Seventeen rounds of substitution in a nanobody against a haloarchaeal PRC-barrel protein

The target is the PRC-barrel domain-containing protein from Haloarcula, possibly one domain of it, numbered sequentially: MQTVLASTLSNTQVVSTDGEELGTLHNVTFNTIGGNLKQIVIETDAQELFGKNQDGDGYVRLPAELIEAIRDHLIIRSPDEYLG

The binder is a nanobody, also numbered sequentially, and this starting design was the first reference: QVQLVESGGGLVQAGDSLRLSCAASGRTSSILTMAWFRQAPGKEREFVAAISRLLGSTYYADSVRGRFTISKDNAKNTVNLRMNSLKSEDTAIYYCAASKAYDRRGVGRLSLYDYWGQGTQVTVSS

A model of the two together, with the target as the first chain:
């Protein structure tokens, strides 16, 4: 069930509400209880997004709570404060 | 194609509870948002409640917040609306709706929803 939804989102372009292109959706993680999205994993050239550092493989992990919309693109809001 | 079938409507008295259910079938894997709308005679269809399939977030019209609870059962591809403390102004045809999109600020817009059920009548006598 979650696997089908995750494959639907695979390779979706990720954009901020400010219109900035952030990268592409590489993967998602889910909460064990309830099966709701927990994190989005973004493939990006940026060394960090919103205070979250790129790992050694080119990925940044952000909370799924940032998701504002899912249509052709995955739209996230800029956080109120850096994520750390 | 996605088909939505509502059930659970009926005639009740003010103060009663009802539980509506919406079963989704067909190509449901792309559905990201499900919602309930209602339409009273002579009025426009209005938003009642919505739920995101991926995030689990729930949304309610002000007129029903605290009285109605939307929930999902992903295993059965159903969405339920538990309606407590029913009032005569809740009398309406209740429609299940589904969207291939999610839009946090737009969950109450009719235009977000691609698929609609045929509706189930809820009548609350005073």
């Amino acid at each position: 069930m979650q696997t089908v939804l995750a494959s639907t989102l695979s390779n979706t372009q990720v954009v901020s509400t400010d219109g900035e292109e952030l990268g592409t959706l590489h993967n998602v993680t889910f909460n064990t209880i309830g099966g709701n999205l927990k994190q989005i994993v973004i493939e990006t050239d940026a060394q960090e997004l919103f205070g979250k550092n790129q790992d050694g493989d080119g990925y940044v992990r952000l909370p799924a709570e940032l998701i504002e919309a899912i249509r052709d693109h995955l739209i996230i809001r800029s956080p109120d404060e850096y994520l750390g | 194609q996605v088909q939505l079938v509502e059930s659970g409507g009926g005639l009740v008295q003010a103060g009663d509870s009802l539980r509506l259910s919406c079963a989704a079938s067909g190509r449901t894997s792309s559905i990201l948002t499900m919602a309930w709308f209602r339409q009273a005679p002579g009025k426009e269809r209005e938003f009642v409640a919505a739920i995101s399939r991926l995030l689990g977030s729930t949304y309610y019209a002000d007129s029903v917040r605290g009285r109605f609870t939307i929930s999902k059962d992903n295993a059965k591809n159903t969405v339920n609306l538990r309606m407590n403390s029913l009032k005569s102004e809740d009398t309406a045809i209740y429609y299940c709706a589904a969207s291939k999109a999610y839009d946090r600020r737009g969950v109450g817009r009719l235009s977000l929803y691609d698929y609609w059920g045929q509706g189930t009548q809820v009548t609350v006598s005073s």

Every structure and every binding outcome described here was computed from models, not measured, so each effect is a prediction.

1. The first candidate carried S29Y/D103Y. In the reference, Ser29 in CDR1 lay against target Val4, while Asp103 in CDR3 rested on target Ala69 and formed a salt bridge with target Arg71. The pair was predicted to be deleterious, and the reference stayed. Neither tyrosine could be placed reliably, so the new contacts are unknown. A likely factor is that tyrosine has no negative charge to offer Arg71.

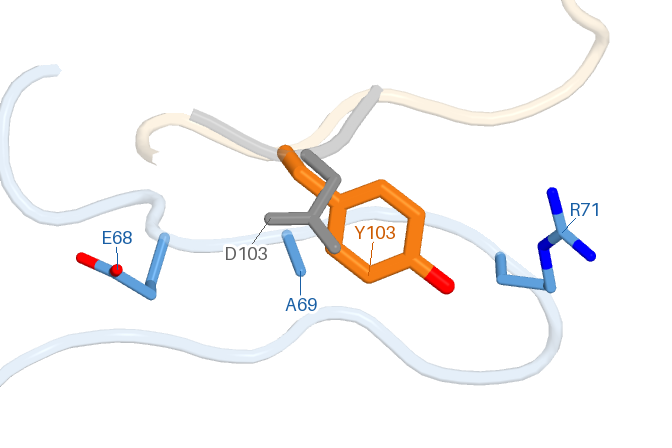
Close-up of D103Y, with the old side chain in gray, the new one in orange, and target residues Glu68, Ala69 and Arg71 in blue. These views use one predicted model apiece and draw its polar contacts as dashes; the discussion ignores those that don't recur across predictions.

2. Next came Y102V/L112Q, both in CDR3. Tyr102 spread over target Ile67, Glu68, Ala69 and Ile70, and its backbone hydrogen-bonded with the backbone of Ile70. Leu112 only grazed target Arg71. Predicted affinity fell sharply, and the reference was kept. The model gave no dependable position for either new side chain. Valine is much smaller than tyrosine, so lost contact area at 102 probably contributed.

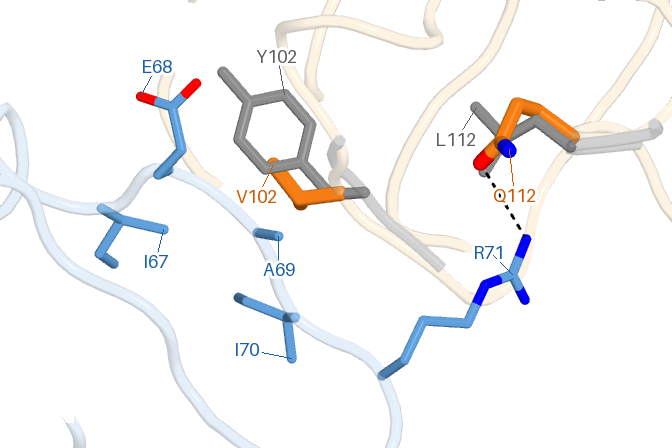
Close-up of Y102V and L112Q, with target residues Ile67, Glu68, Ala69, Ile70 and Arg71.

3. The third candidate combined L32F in CDR1 with G56Y in CDR2. Leu32 sat against target Ile70, and Gly56 made slight contact with target Asn36. The double substitution was expected to reduce affinity, so the reference did not change. With no trustworthy placement for Phe32 or Tyr56, the contacts cannot explain the result. Both new side chains are bulkier than the old, and crowding is one possibility.

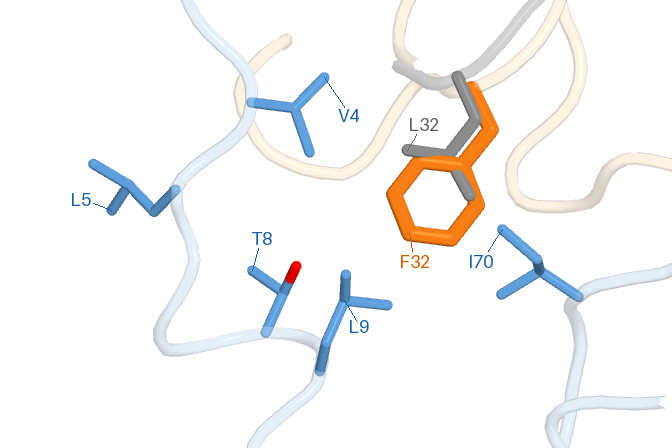
Close-up of L32F, with target residues Val4, Leu5, Thr8, Leu9 and Ile70.

4. Two CDR2 positions changed in L55P/G56R. Leu55 was tucked against target Leu37, Ala64 and Ile67, three nonpolar residues, while Gly56 again had only a light touch on Asn36. This candidate was predicted to be deleterious, and the reference remained in place. The new side chains could not be positioned with confidence. Proline offers less nonpolar surface than leucine, which may have mattered, though Arg56 could equally be involved.

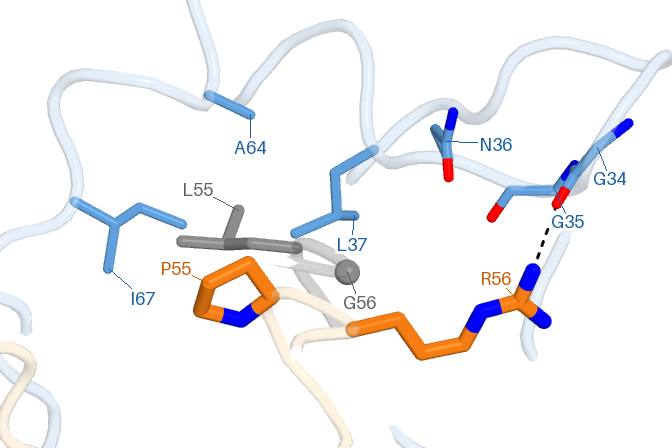
Close-up of L55P and G56R, with target residues Gly34, Gly35, Asn36, Leu37, Ala64 and Ile67.

5. The fifth candidate was L54F/Y102F. Leu54 in CDR2 packed against target Leu5 and Leu37 and shared a backbone-to-backbone hydrogen bond with Leu37; Tyr102 made the contacts already described. The prediction was neutral, so the reference was retained. Phe54 kept its predecessor's contacts and added target Met1. Phe102 kept everything Tyr102 had, which suggests that the aromatic ring matters more there than the hydroxyl. Elsewhere, the Arg104 side chain gained hydrogen bonds to the backbone of target Glu65 and Ile67, while Ser29 lost Val4.

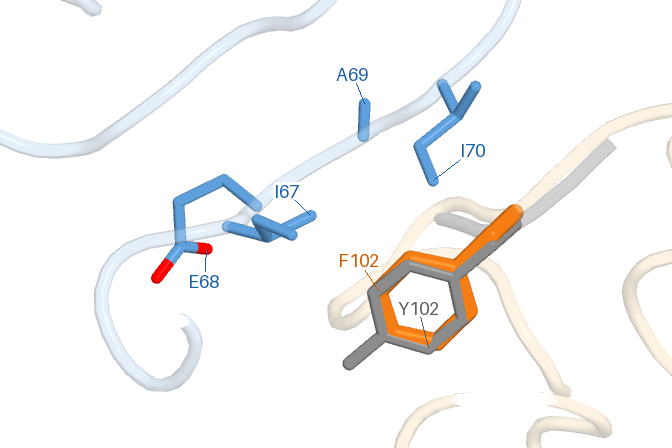
Close-up of Y102F, with target residues Ile67, Glu68, Ala69 and Ile70.

6. A101G/Y102W altered two neighbors in CDR3. Ala101 lay against target Arg71, and Tyr102 covered the Ile67 to Ile70 stretch. A large drop in affinity was predicted, and the reference stood. No confident arrangement emerged for either residue. Tryptophan is aromatic but larger than tyrosine, and it may not have fitted; glycine also removed the small side chain at 101, so the two effects cannot be separated.

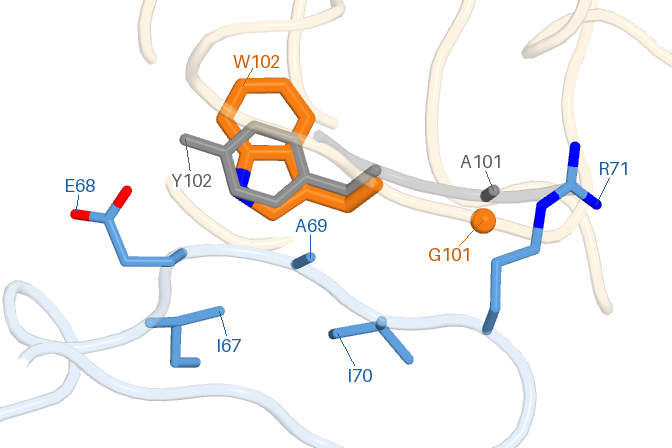
Close-up of Y102W and A101G, with target residues Ile67, Glu68, Ala69, Ile70 and Arg71.

7. L54F returned, this time with A101L. Leu54 faced target Leu5 and Leu37, with its backbone hydrogen bond to Leu37, and Ala101 faced target Arg71. The combination was predicted to be beneficial and became the new reference. Phe54 preserved the contacts and the backbone bond, and Leu101 still lay against Arg71. Both new side chains are larger and nonpolar, so extra buried surface is a reasonable inference, but the pair shares the credit.

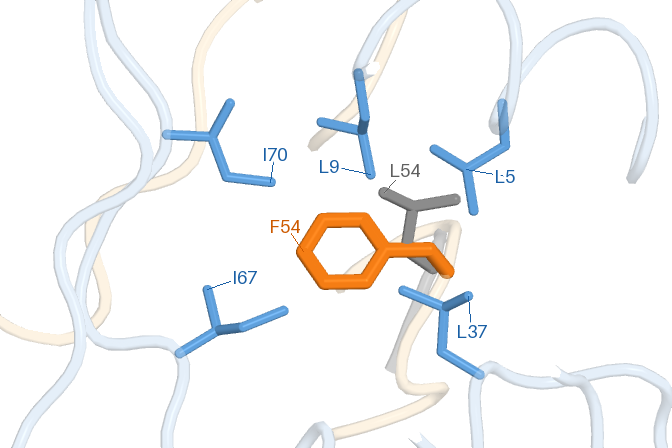
Close-up of L54F, with target residues Leu5, Leu9, Leu37, Ile67 and Ile70.

8. On that reference, R53Y in CDR2 was joined with D103G in CDR3. Arg53 rested against target Met1; Asp103 touched Ala69 and held the salt bridge with Arg71. Predicted affinity fell by a wide margin, and the reference was unchanged. Neither replacement had a reliable modelled position. Glycine has no side chain with which to pair with Arg71, a plausible part of the loss.

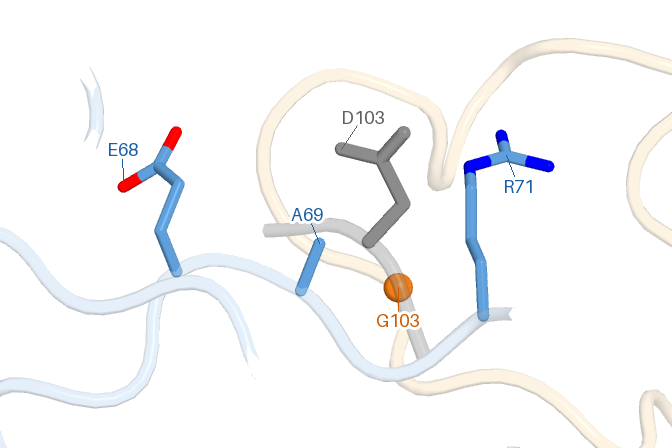
Close-up of D103G, with the variant laid onto the earlier design's pose and target residues Glu68, Ala69 and Arg71.

9. R53M/L55V stayed within CDR2. Arg53 again leaned on target Met1, and Leu55 on Leu37 and Ala64. The candidate was expected to reduce affinity, leaving the reference as it was. Met53 found no lasting partner on the target. Val55 reached Asn36, Leu37, Ala64 and Ile67, but only lightly, as might be expected of a shorter side chain.

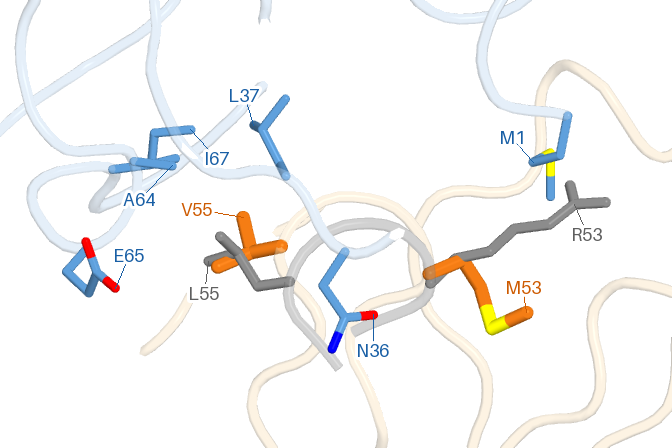
Close-up of L55V and R53M, with target residues Met1, Asn36, Leu37, Ala64, Glu65 and Ile67.

10. The tenth candidate was S29R/L101V. Ser29 contacted target Val4, and Leu101 contacted target Arg71. This was predicted to be deleterious, and the reference held. Yet Arg29 still met Val4, Val101 still met Arg71, and Asp103 even gained packing against Arg71. The contacts do not explain the fall.

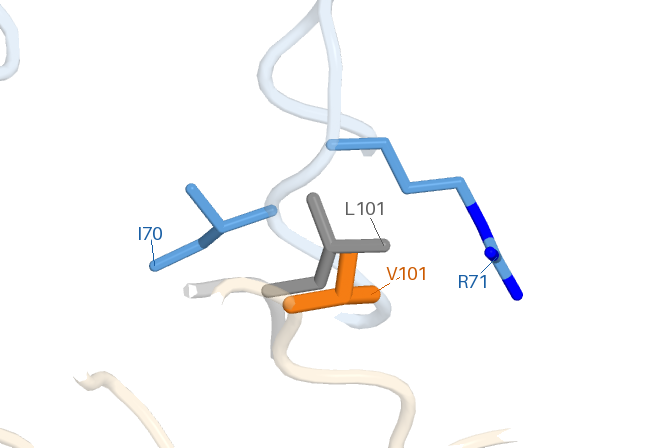
Close-up of L101V, with target residues Ile70 and Arg71.

11. L55R/D103N followed. Leu55 covered target Leu37 and Ala64, while Asp103 contacted Ala69 and paired with Arg71. Affinity was predicted to fall steeply, so the reference was not replaced. The new side chains had no dependable placement. Asparagine is close to aspartate in size but uncharged, so it cannot form the salt bridge; arginine also put a charge where a nonpolar side chain had been.

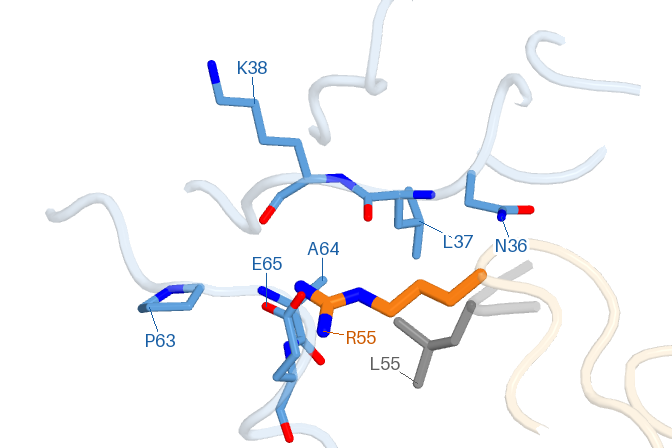
Close-up of L55R, with the variant laid onto the earlier design's pose and target residues Asn36, Leu37, Lys38, Pro63, Ala64 and Glu65.

12. In R53E/L55D, two acidic residues entered CDR2. Arg53 had been against target Met1 and Leu55 against Leu37 and Ala64. The result was predicted to be strongly deleterious, and the reference carried on. Glu53 kept Met1, but Asp55 merely brushed Asn36. The backbone hydrogen bond between Phe54 and Leu37 disappeared, as did the Lys72 hydrogen bond to Asn36. A charged side chain probably suits the nonpolar surface around Leu37 poorly.

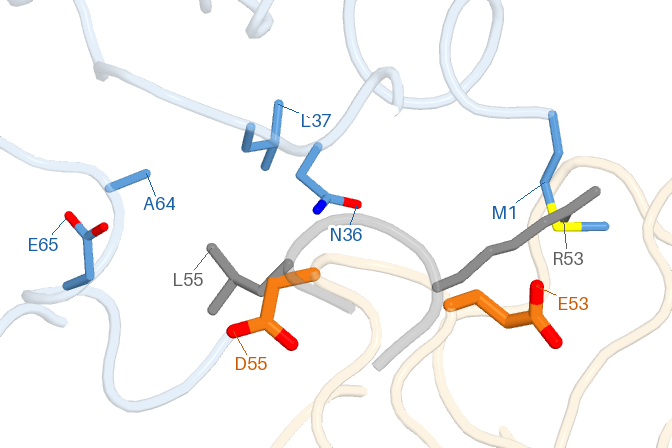
Close-up of L55D and R53E, with target residues Met1, Asn36, Leu37, Ala64 and Glu65.

13. L101Y/R109D changed two CDR3 positions. Leu101 sat on target Arg71, whereas Arg109 had no stable contact. The prediction was neutral, and the reference was kept. Tyr101 also lay against Arg71, and Asp109 remained without a steady partner, so the modelled interface changed little.

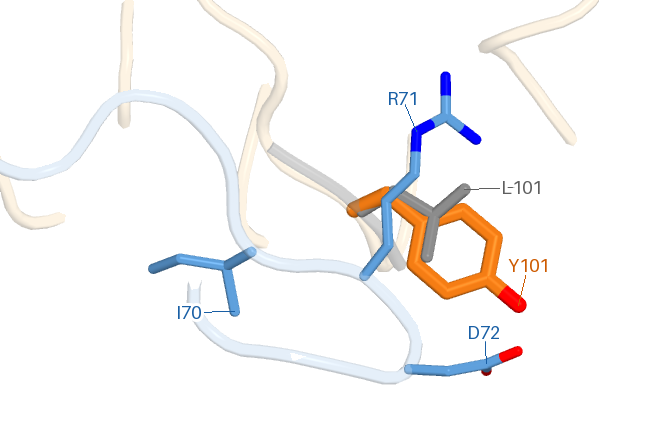
Close-up of L101Y, with target residues Ile70, Arg71 and Asp72.

14. G56H in CDR2 was paired with R105W in CDR3. Gly56 made only marginal contact with target Asn36, and Arg105 formed a salt bridge with target Glu68. Together they were predicted to enhance affinity, and this candidate became the reference. His56 both hydrogen-bonded with Asn36 and packed against it. Trp105 gave up the salt bridge but lay against Thr17 and Glu68. The added contact surface may have outweighed the lost charge pair, though neither substitution was isolated.

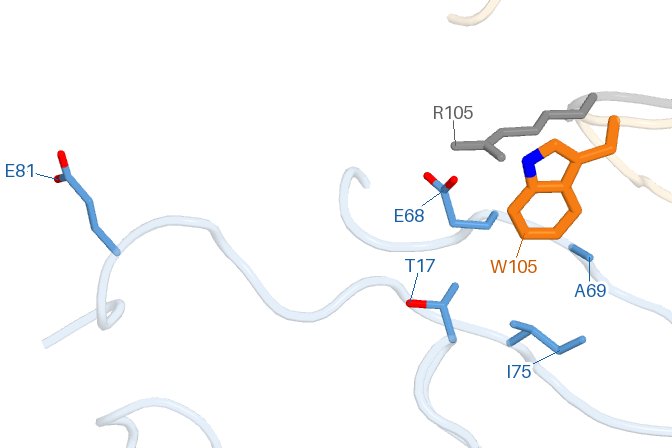
Close-up of R105W, with target residues Thr17, Glu68, Ala69, Ile75 and Glu81.

15. L32V/Y102L trimmed two side chains. Leu32 contacted target Ile70; Tyr102 spanned Ile67 through Ile70 with its backbone hydrogen bond to Ile70. A severe loss of affinity was predicted, and the reference stayed put. Leu102 kept the backbone bond but packed only against Ile70, and Val32 scarcely reached that residue. Arg53 lost Met1 and Asp103 lost its packing on Ala69. Reduced side-chain surface is the likeliest reason.

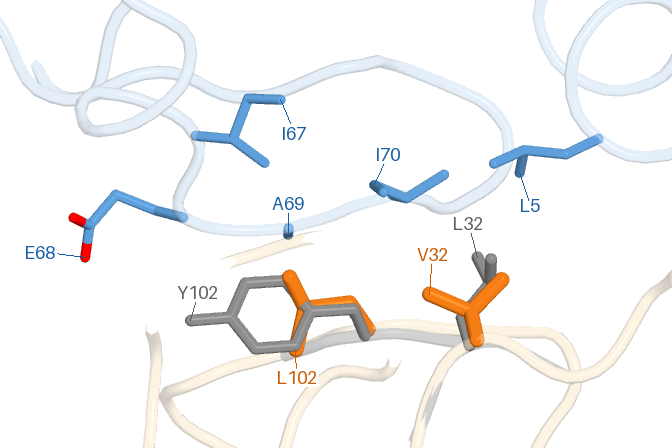
Close-up of Y102L and L32V, with target residues Leu5, Ile67, Glu68, Ala69 and Ile70.

16. The next candidate was R53Q/F54M. Arg53 touched target Met1, and Phe54 covered Met1, Leu5 and Leu37 while keeping its backbone bond to Leu37. Predicted affinity dropped markedly, so the reference survived. The whole binding pose moved. Met54 kept the backbone bond and met Val4, Leu9, Phe30 and Leu37, while Gln53 had faint contact with Gln2 and Val4. Trp105 gained a hydrogen bond with Glu68, but Ser29 lost Val4, and His56 and Lys72 lost their hydrogen bonds to Asn36. Those losses may account for the fall.

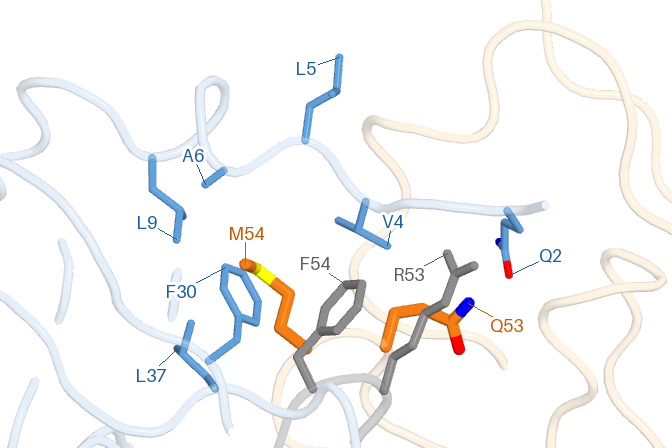
Close-up of F54M and R53Q, with target residues Gln2, Val4, Leu5, Ala6, Leu9, Phe30 and Leu37.

17. R53M appeared again, now with L101E. Arg53 contacted target Met1, and Leu101 contacted target Arg71. The pair was expected to reduce affinity, and the reference was not displaced. Glu101 did gain a salt bridge with Arg71, and Trp105 a hydrogen bond with Glu68. However, Met53 made only weak contact with Gln2 and Asn36; Phe54 exchanged Met1 for Ile67 and Ile70; and Leu55 lost Leu37 and Ile67. The weakened CDR2 contacts may have offset the new charge pair.

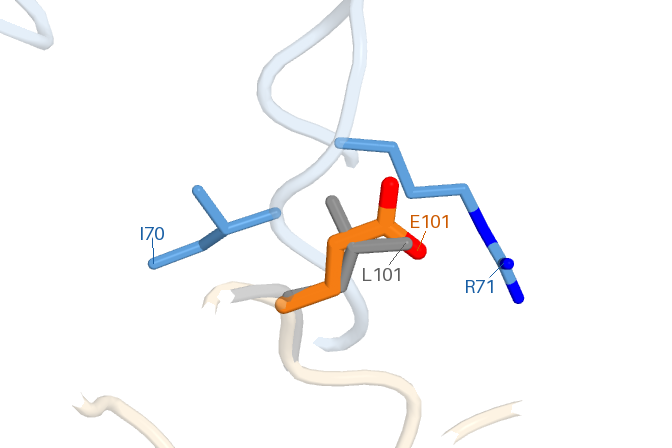
Close-up of L101E, with target residues Ile70 and Arg71.

The best design overall was therefore the candidate from the fourteenth round, carrying L54F, A101L, G56H and R105W. It was predicted to bind far better than the starting design, with moderate confidence in its modelled interface: QVQLVESGGGLVQAGDSLRLSCAASGRTSSILTMAWFRQAPGKEREFVAAISRFLHSTYYADSVRGRFTISKDNAKNTVNLRMNSLKSEDTAIYYCAASKLYDRWGVGRLSLYDYWGQGTQVTVSS

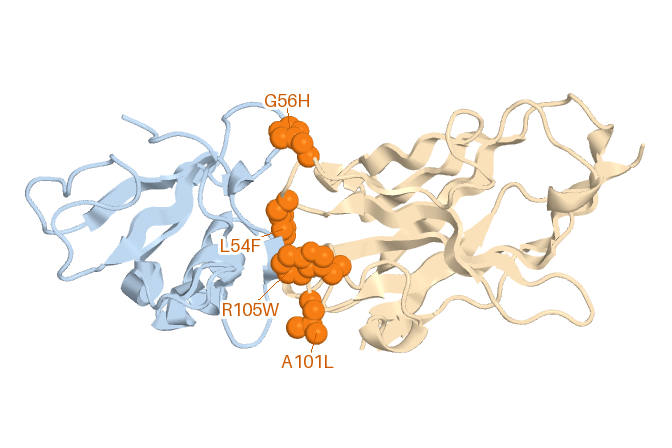
The whole final complex, with the target in pale blue, the binder in pale orange, and the side chains that differ from the start as orange spheres.

What does this target want from a binder? The predictions favor a broad nonpolar contact flanked by a few well-matched polar ones. At 102, they favor an aromatic side chain of moderate size along Ile67 to Ile70: tyrosine served, phenylalanine was tolerated, and candidates with valine, leucine or tryptophan fared much worse. At 54, phenylalanine suits Met1, Leu5 and Leu37. At 55, leucine is favored against Leu37, Ala64 and Ile67; proline, valine, arginine and aspartate all appeared in losing pairs.

Charge matters at 103, where aspartate pairs with Arg71 and every uncharged replacement came with a loss. Arg104, never varied, pairs with Glu68. At 101, leucine or tyrosine looks suitable beside Arg71, and a new salt bridge there did not guarantee a gain. Histidine at 56 can engage Asn36, and tryptophan at 105 can cover Thr17 and Glu68, although those two were only tested together. Arg53 and Leu32 are best left alone on this evidence.

The predictions advise against shrinking the central aromatic, putting charge at 55, or removing it at 103. Because every candidate changed two positions, these lessons remain provisional for each single residue.